# Edits to a nanobody designed against a Desulfovibrio phage protein

Target, a phage protein from Desulfovibrio: METANKIVLTIQGRKVTFAPSLDIYNDYINAMMPNNKVAPARNFVMRCVDPEDKDHVRELLDKPGAPIQIAGAIMEQYTPDLQITVGE

Starting nanobody, numbered sequentially along its chain: QVQLQESGGGLVQPGGSLRLSCAASGDISKFYTLGWYRQAPGHQRELVAVKFRHQSPEYTESVKGRFTISRDNARKMVYLQMNSLKPEDTAVYYCNAFVISRPKGNPYLSVYWGQGTQVTVSS

The two are predicted to dock like this:
Amino acid sequence: METANKIVLTIQGRKVTFAPSLDIYNDYINAMMPNNKVAPARNFVMRCVDPEDKDHVRELLDKPGAPIQIAGAIMEQYTPDLQITVGE
Amino acid sequence: QVQLQESGGGLVQPGGSLRLSCAASGDISKFYTLGWYRQAPGHQRELVAVKFRHQSPEYTESVKGRFTISRDNARKMVYLQMNSLKPEDTAVYYCNAFVISRPKGNPYLSVYWGQGTQVTVSS
Repeated sequence: METANKIVLTIQGRKVTFAPSLDIYNDYINAMMPNNKVAPARNFVMRCVDPEDKDHVRELLDKPGAPIQIAGAIMEQYTPDLQITVGE
Repeated sequence: QVQLQESGGGLVQPGGSLRLSCAASGDISKFYTLGWYRQAPGHQRELVAVKFRHQSPEYTESVKGRFTISRDNARKMVYLQMNSLKPEDTAVYYCNAFVISRPKGNPYLSVYWGQGTQVTVSS
């Protein structure tokens, strides 16, 4: 099991947590077609969002352009990093 | 628009090696991800290796330690070095790129695929 990377975005003043994984990334890339980008972006965002934020984000995704904007922001921050703790 | 073209596939015996190449028509240093996927008959296309910007590459578990993704930005090439090949690696291999652009602040997300190159591992 790949370790998920936690991403926190501030969207309209509220912090929202996302946890993309390599499997979720792989499904997103495979679903994206030149003529079908909004639905895969919406699905990617909803699969990444922390359960506590799911209802809020679902409403955000109804706004024009939101699926692409949020998916883009997640991908710009998505970095499958090792968790490195110094001095603990 | 980005165009990707794979080469280097072929027939090889188990335990052998191949190096796949992918020629790109654009500046690959600006891509958010570069990757290789493969598809065997009757299966979905699956991730093999991906290189995120500013990150070490990630590999699907079955190829870790055997495959290495790399790139040459000056030549606009992406490579997949495949060692210790097994019959289960038989597939069409596709080069892939994911690009984010924000020309007026709004993001445009694009995925590009090559045409594929056949790799067959058989005794």

All structures and outcomes below came from computational prediction, and none was measured in the laboratory.

## Mutant 1

The edits p.Val50Tyr/p.Phe98Tyr were computed to be strongly unfavorable relative to the starting design, which remained the running best. Val50 in CDR2 had rested against target Tyr25, and Phe98 in CDR3 against target Tyr28, Ile29, Met32 and Met75. The mutant could not be placed reliably on the target. Added bulk or a buried hydroxyl may have disrupted this hydrophobic surface.

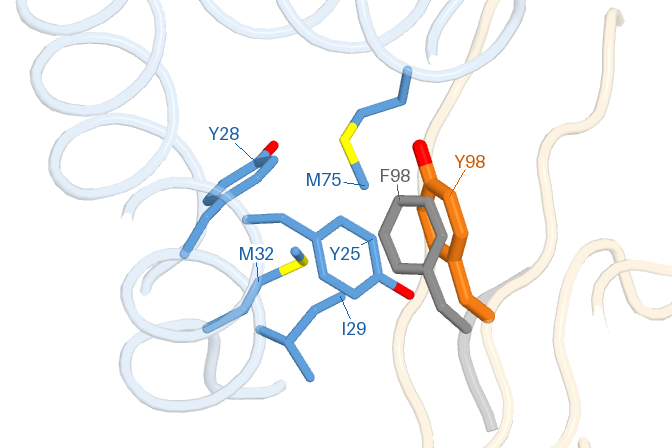
Binder edit p.Phe98Tyr near target Tyr25, Tyr28, Ile29, Met32 and Met75, with the old side chain gray, the new one orange and target residues blue. Throughout, dashed lines are the polar contacts of just the one model drawn; only those that persist from model to model count as bonds in the text.

## Mutant 2

In CDR3, p.Pro107Tyr/p.Tyr108Asp was computed to be favorable and became the running best. Pro107 had touched target Ile68 and Gln69. Tyr107 lay along helical target residues Gln69, Gly72, Ala73 and Glu76, hydrogen bonding to Glu76 and, through its backbone, to Gln69. Asp108 grazed target Lys37, whereas Tyr108 had lacked a stable contact. Small glycine and alanine residues plausibly left room for a ring, although neither edit was tested alone.

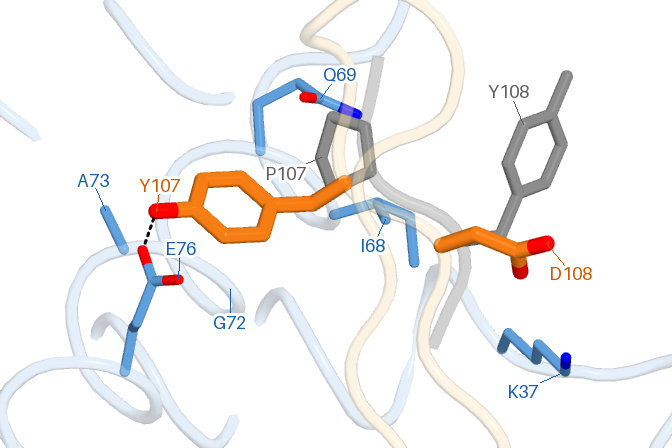
Binder edits p.Pro107Tyr/p.Tyr108Asp with target Lys37, Ile68, Gln69, Gly72, Ala73 and Glu76.

## Mutant 3

The CDR3 pair p.Tyr107Val/p.Ser110Phe was computed to be unfavorable and was not kept. Val107 reached only target Ile68 and Gln69, giving up the tyrosine's hydrogen bonds and longer footprint. Phe110 brushed target Met32 and Lys37, losing the serine's hydrogen bond to Lys37. A new salt bridge from binder Asp108 to that lysine apparently did not compensate.

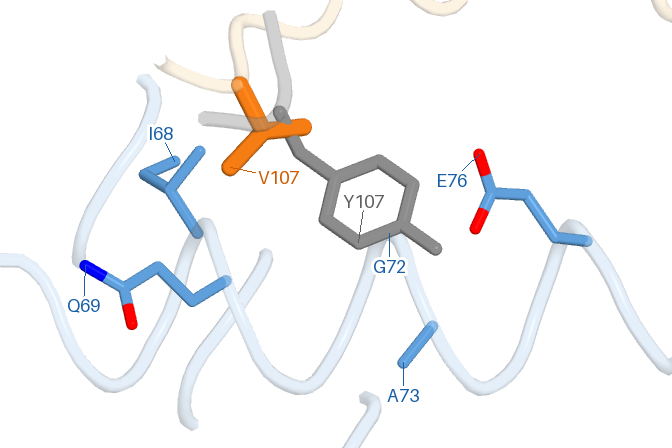
Binder edit p.Tyr107Val with target Ile68, Gln69, Gly72, Ala73 and Glu76.

## Mutant 4

For p.Ile100Val/p.Tyr107Asp, the effect was computed to be strongly unfavorable, and mutant 2 remained the running best. Neither new CDR3 residue held a stable contact, whereas Ile100 had touched target Met75 and Tyr107 had covered the neighboring helix surface. Binder Arg102 also lost its salt bridge to target Glu76. Aspartate probably suited position 107 poorly, being short and charged like Glu76.

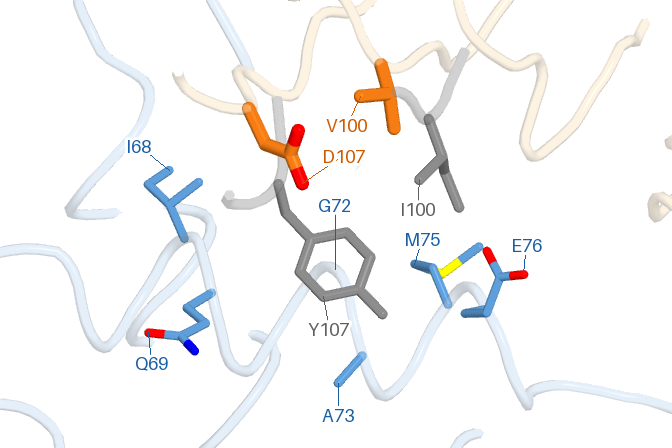
Binder edits p.Ile100Val/p.Tyr107Asp with target Ile68, Gln69, Gly72, Ala73, Met75 and Glu76.

## Mutant 5

Together, p.Tyr32Asn/p.His54Asp were computed to be favorable, giving a new running best. In CDR1, Tyr32 had leaned on target Met75 and Glu76 and hydrogen bonded to the backbone of target Met75 and Tyr78. Asn32 instead bonded to the backbone of target Thr79. CDR2 position 54 had no persistent contact before or after. The binder shifted, bringing its Thr33, Tyr37 and Ile100 against target Thr79, Ile29 and Glu76, respectively. The smaller residue 32 may have allowed this repositioning.

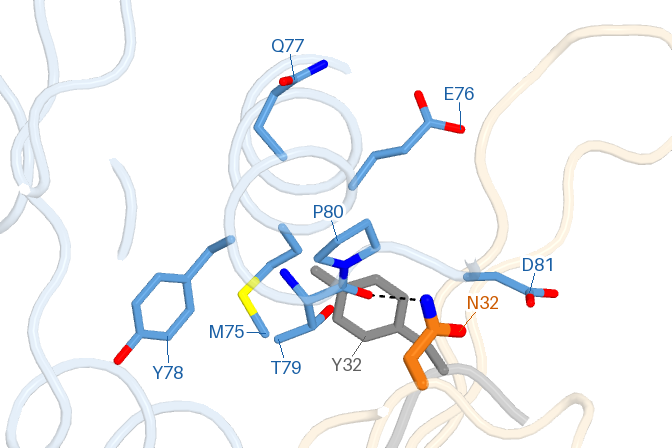
Binder edit p.Tyr32Asn with the target segment from Met75 to Asp81.

## Mutant 6

Enlarging two CDR3 residues with p.Leu109Trp/p.Val111Leu was computed to be strongly unfavorable, and the edits were dropped. Leu109 had fitted against target Tyr28, Ala71 and Gly72 while its backbone hydrogen bonded to target Lys37. Trp109 lost these interactions and lay against target Met32 and Lys37. Leu111 kept the valine's contacts with target Ile29 and Met32, suggesting that the oversized tryptophan was the greater problem.

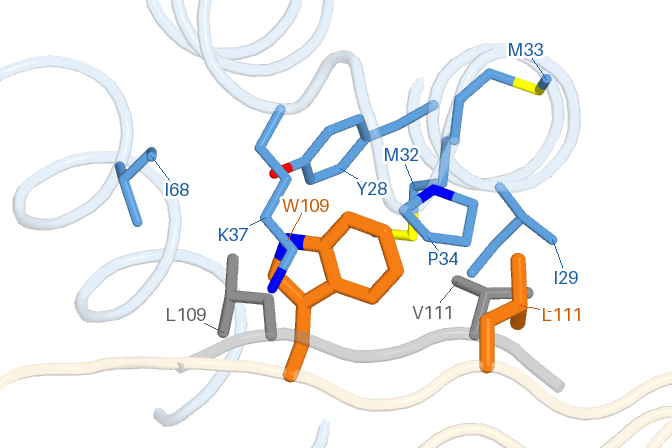
Binder edits p.Leu109Trp/p.Val111Leu with target Tyr28, Ile29, Met32, Lys37 and Ile68.

## Mutant 7

The combination p.Asn106Ser/p.Ser110Trp was computed to be neutral, so mutant 5 remained the running best. Ser106 only skimmed target Gln69, against which Asn106 had packed. Trp110 rested on target Lys37, which Ser110 had scarcely reached. Either these CDR3 changes offset each other or both positions mattered little.

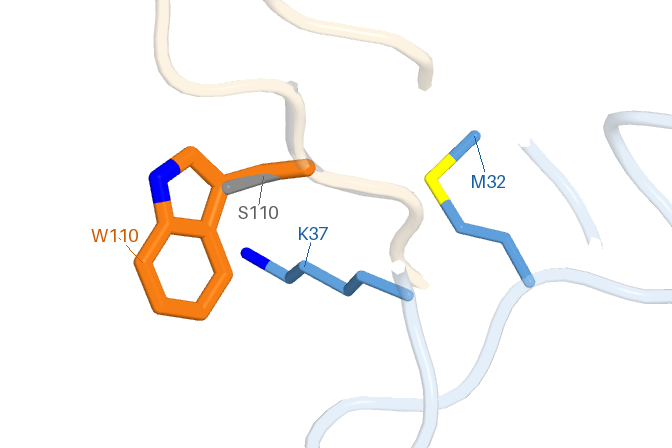
Binder edit p.Ser110Trp with target Met32 and Lys37.

## Mutant 8

The triple edit p.Lys30Tyr/p.Asn32Leu/p.Val111Phe was computed to be strongly unfavorable and was discarded. In CDR1, Tyr30 lost the lysine's faint contact with target Asp81, and Leu32 met target Met75 in place of hydrogen bonding to target Thr79. Phe111 added target Tyr28 to the valine's contacts. The binder moved, however, and its Thr33 and Phe52 left target Thr79 while its Phe98 left target Met32. The added bulk may have displaced an already close fit.

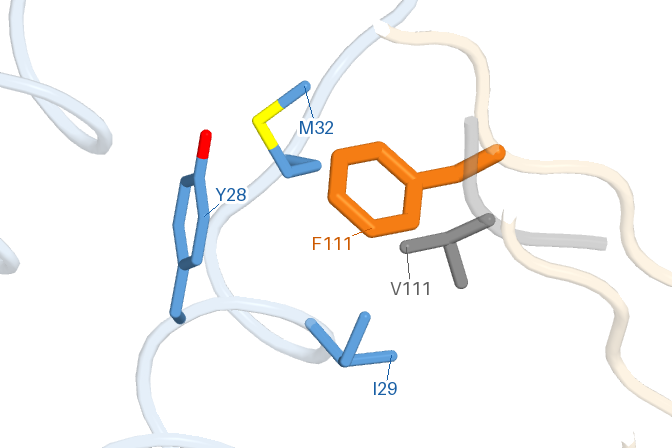
Binder edit p.Val111Phe with target Tyr28, Ile29 and Met32.

## Mutant 9

With p.Ile100Val/p.Asn106Leu, the outcome was computed to be essentially unchanged, and the running best was retained. Val100 still lay against target Met75 and Glu76, and Leu106 against target Gln69. This tolerance of Val100 suggested that Asp107 had been the main liability in mutant 4, although the backgrounds differed.

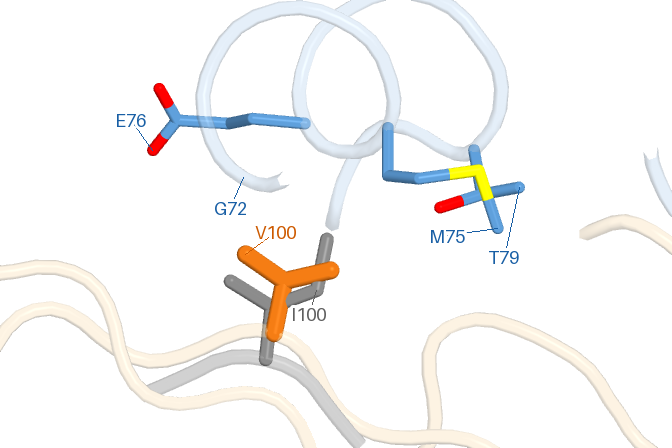
Binder edit p.Ile100Val with target Gly72, Met75, Glu76 and Thr79.

## Mutant 10

The edits p.Asn32Tyr/p.Tyr107Ser/p.Val111Met were computed to be strongly unfavorable and were not carried forward. They replaced the asparagine bonded to target Thr79, the ring spanning target Gln69 to Glu76, and the valine beside target Ile29 and Met32. No dependable arrangement of the complex emerged, so the cause was unresolved, but losing Tyr107 had also accompanied the setbacks in mutants 3 and 4.

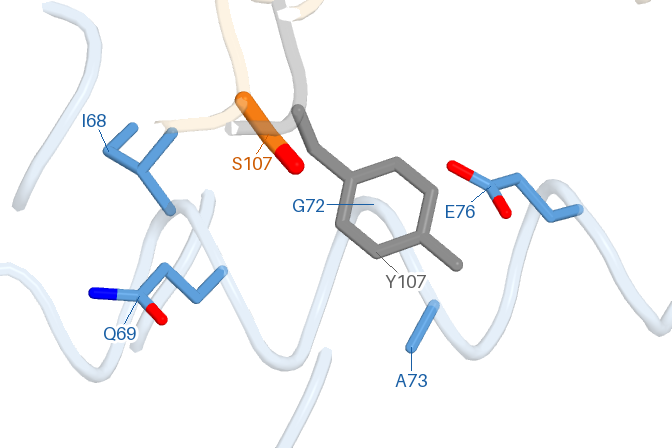
Binder edit p.Tyr107Ser with target Ile68, Gln69, Gly72, Ala73 and Glu76.

## Mutant 11

The pair p.Phe98Gly/p.Ser110Gln was computed to be strongly unfavorable, leaving the running best in place. Gly98 retained none of the ring's packing against target Ile29, Met32 and Met75. Gln110 gained a hydrogen bond to target Lys37, but the binder shifted, and its Asn32 and Tyr107 lost their bonds to target Thr79 and Gln69. Removing the ring probably left the hydrophobic patch unfilled.

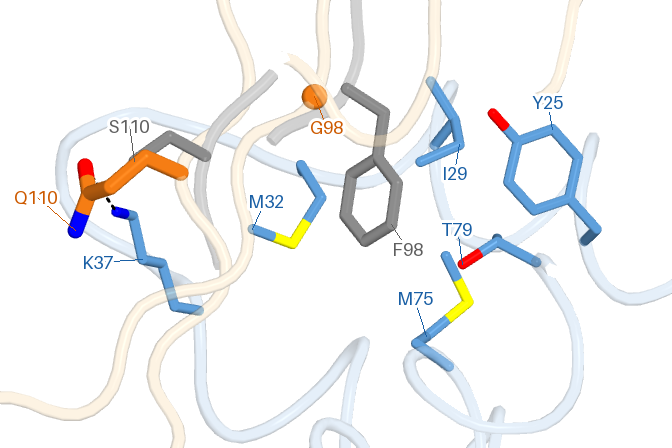
Binder edits p.Phe98Gly/p.Ser110Gln with target Tyr25, Ile29, Met32, Lys37, Met75 and Thr79.

## Mutant 12

Introducing p.Lys30Arg/p.Phe98Gln was computed to be strongly unfavorable, and neither edit was kept. The position of the binder became too uncertain to assign contacts. Lys30 had only grazed target Asp81, and arginine preserved its charge. The likelier cause was therefore a polar amide where Phe98 had met nonpolar target side chains.

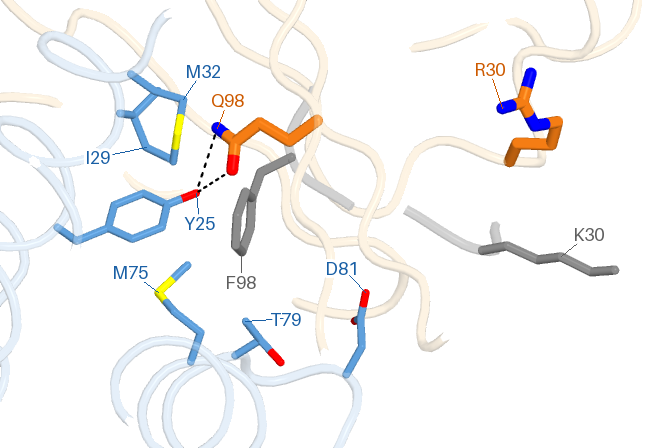
Binder edits p.Lys30Arg/p.Phe98Gln with target Tyr25, Ile29, Met32, Met75, Thr79 and Asp81.

## Mutant 13

The CDR3 edits p.Arg102Trp/p.Asn106Tyr were computed to be unfavorable, so mutant 5 was retained. Trp102 lost the arginine's marginal contact with target Glu76, while Tyr106 lay against target Gln69 as the asparagine had. These small differences explained little, although removing a positive charge near Glu76 may have contributed.

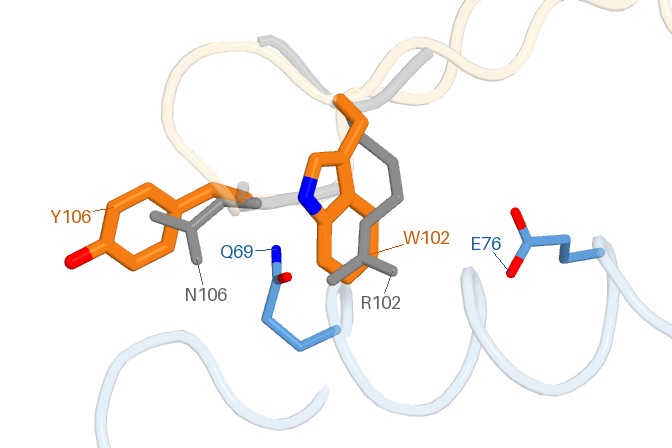
Binder edits p.Arg102Trp/p.Asn106Tyr with target Gln69 and Glu76.

## Mutant 14

The set p.Gln55Gly/p.Ser56Arg/p.Asn106Leu was computed to be favorable and became the running best. In CDR2, Gly55 gave up a faint contact with target Pro80, while Arg56 hydrogen bonded to the backbone of target Tyr78, where Ser56 had made no lasting contact. Binder Arg53 gained a bond to the backbone of target Thr79, as binder Asn32 lost its own. Leu106 stayed against target Gln69. Because Leu106 had been part of the neutral mutant 9, the CDR2 edits seemed the likelier source of the gain.

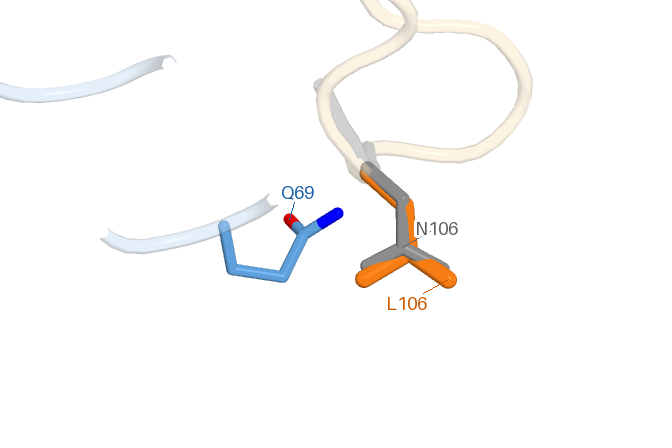
Binder edit p.Asn106Leu with target Gln69.

## Mutant 15

The effect of p.Phe98Leu/p.Ser110Phe was computed to be neutral, and mutant 14 remained the running best. Leu98 kept contact with target Ile29 but not Met32 or Met75. Binder Leu109 picked up both methionines while leaving target Ala71, which may have compensated. Phe110, like the serine, only brushed target Lys37, suggesting that Val107 had been the costlier edit in mutant 3.

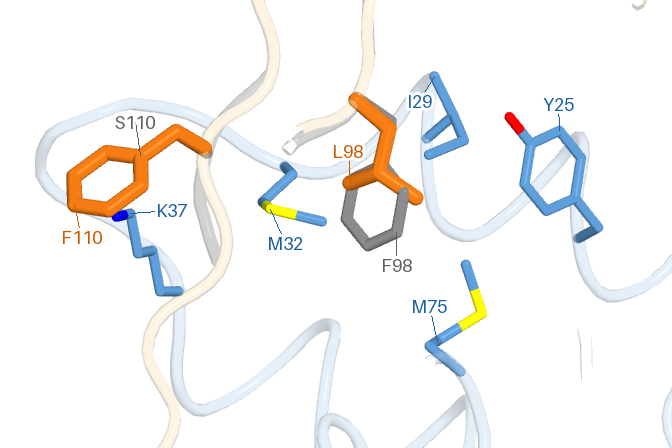
Binder edits p.Phe98Leu/p.Ser110Phe with target Tyr25, Ile29, Met32, Lys37 and Met75.

## Mutant 16

The combination p.Arg53Gly/p.Phe98Met/p.Ile100Arg was computed to be strongly unfavorable and was not adopted. Gly53 lost the arginine's salt bridge to target Asp81 and its bond to the backbone of target Thr79. Met98 touched target Ile29 and Thr79 but neither methionine. Arg100 kept the isoleucine's contacts and added hydrogen bonds to target Thr79, which apparently did not offset the losses. No single edit could be blamed.

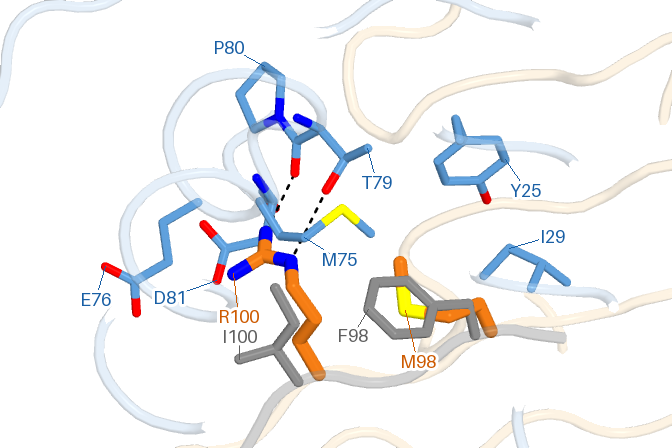
Binder edits p.Arg53Gly/p.Phe98Met/p.Ile100Arg, of which the latter two are shown, with target Tyr25, Ile29, Met75, Glu76, Thr79, Pro80 and Asp81.

## The best design and the target's preferences

Mutant 14, which also carried the edits of mutants 2 and 5, was the best overall. It was computed to be far more favorable than the starting design, with a confidently predicted interface.

Final sequence: QVQLQESGGGLVQPGGSLRLSCAASGDISKFNTLGWYRQAPGHQRELVAVKFRDGRPEYTESVKGRFTISRDNARKMVYLQMNSLKPEDTAVYYCNAFVISRPKGLYDLSVYWGQGTQVTVSS

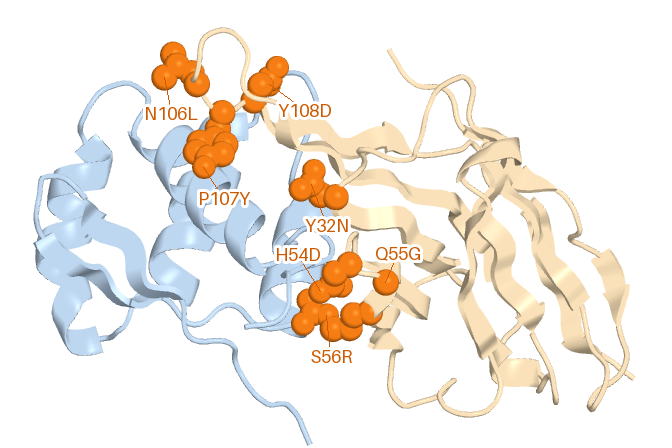
The whole final complex, with the target pale blue, the binder pale orange and side chains differing from the start as orange spheres.

The predictions favored nonpolar CDR3 side chains over the target's hydrophobic patch: Phe98, or leucine, by target Ile29, Met32 and Met75; isoleucine or valine at 100; and compact Leu109 and Val111. They also favored Tyr107 along the target helix from Gln69 to Glu76. Polar groups suited the margins, with binder Asn32, Arg53 and Arg56 engaging target Thr79, Asp81 and Tyr78, and binder Asp108 pairing with target Lys37. Unedited framework residues Tyr37, Arg45, Leu47 and Trp113 lined the target helix from Leu22 to Asn30, while binder positions 106 and 110 tolerated varied side chains.

Because edits always came in combination, the warnings remained inferences. The predictions argued against glycine or polar groups at binder position 98, small residues at 107, extra bulk at 50, 109 or 111, and removal of the arginines at 53 and 102.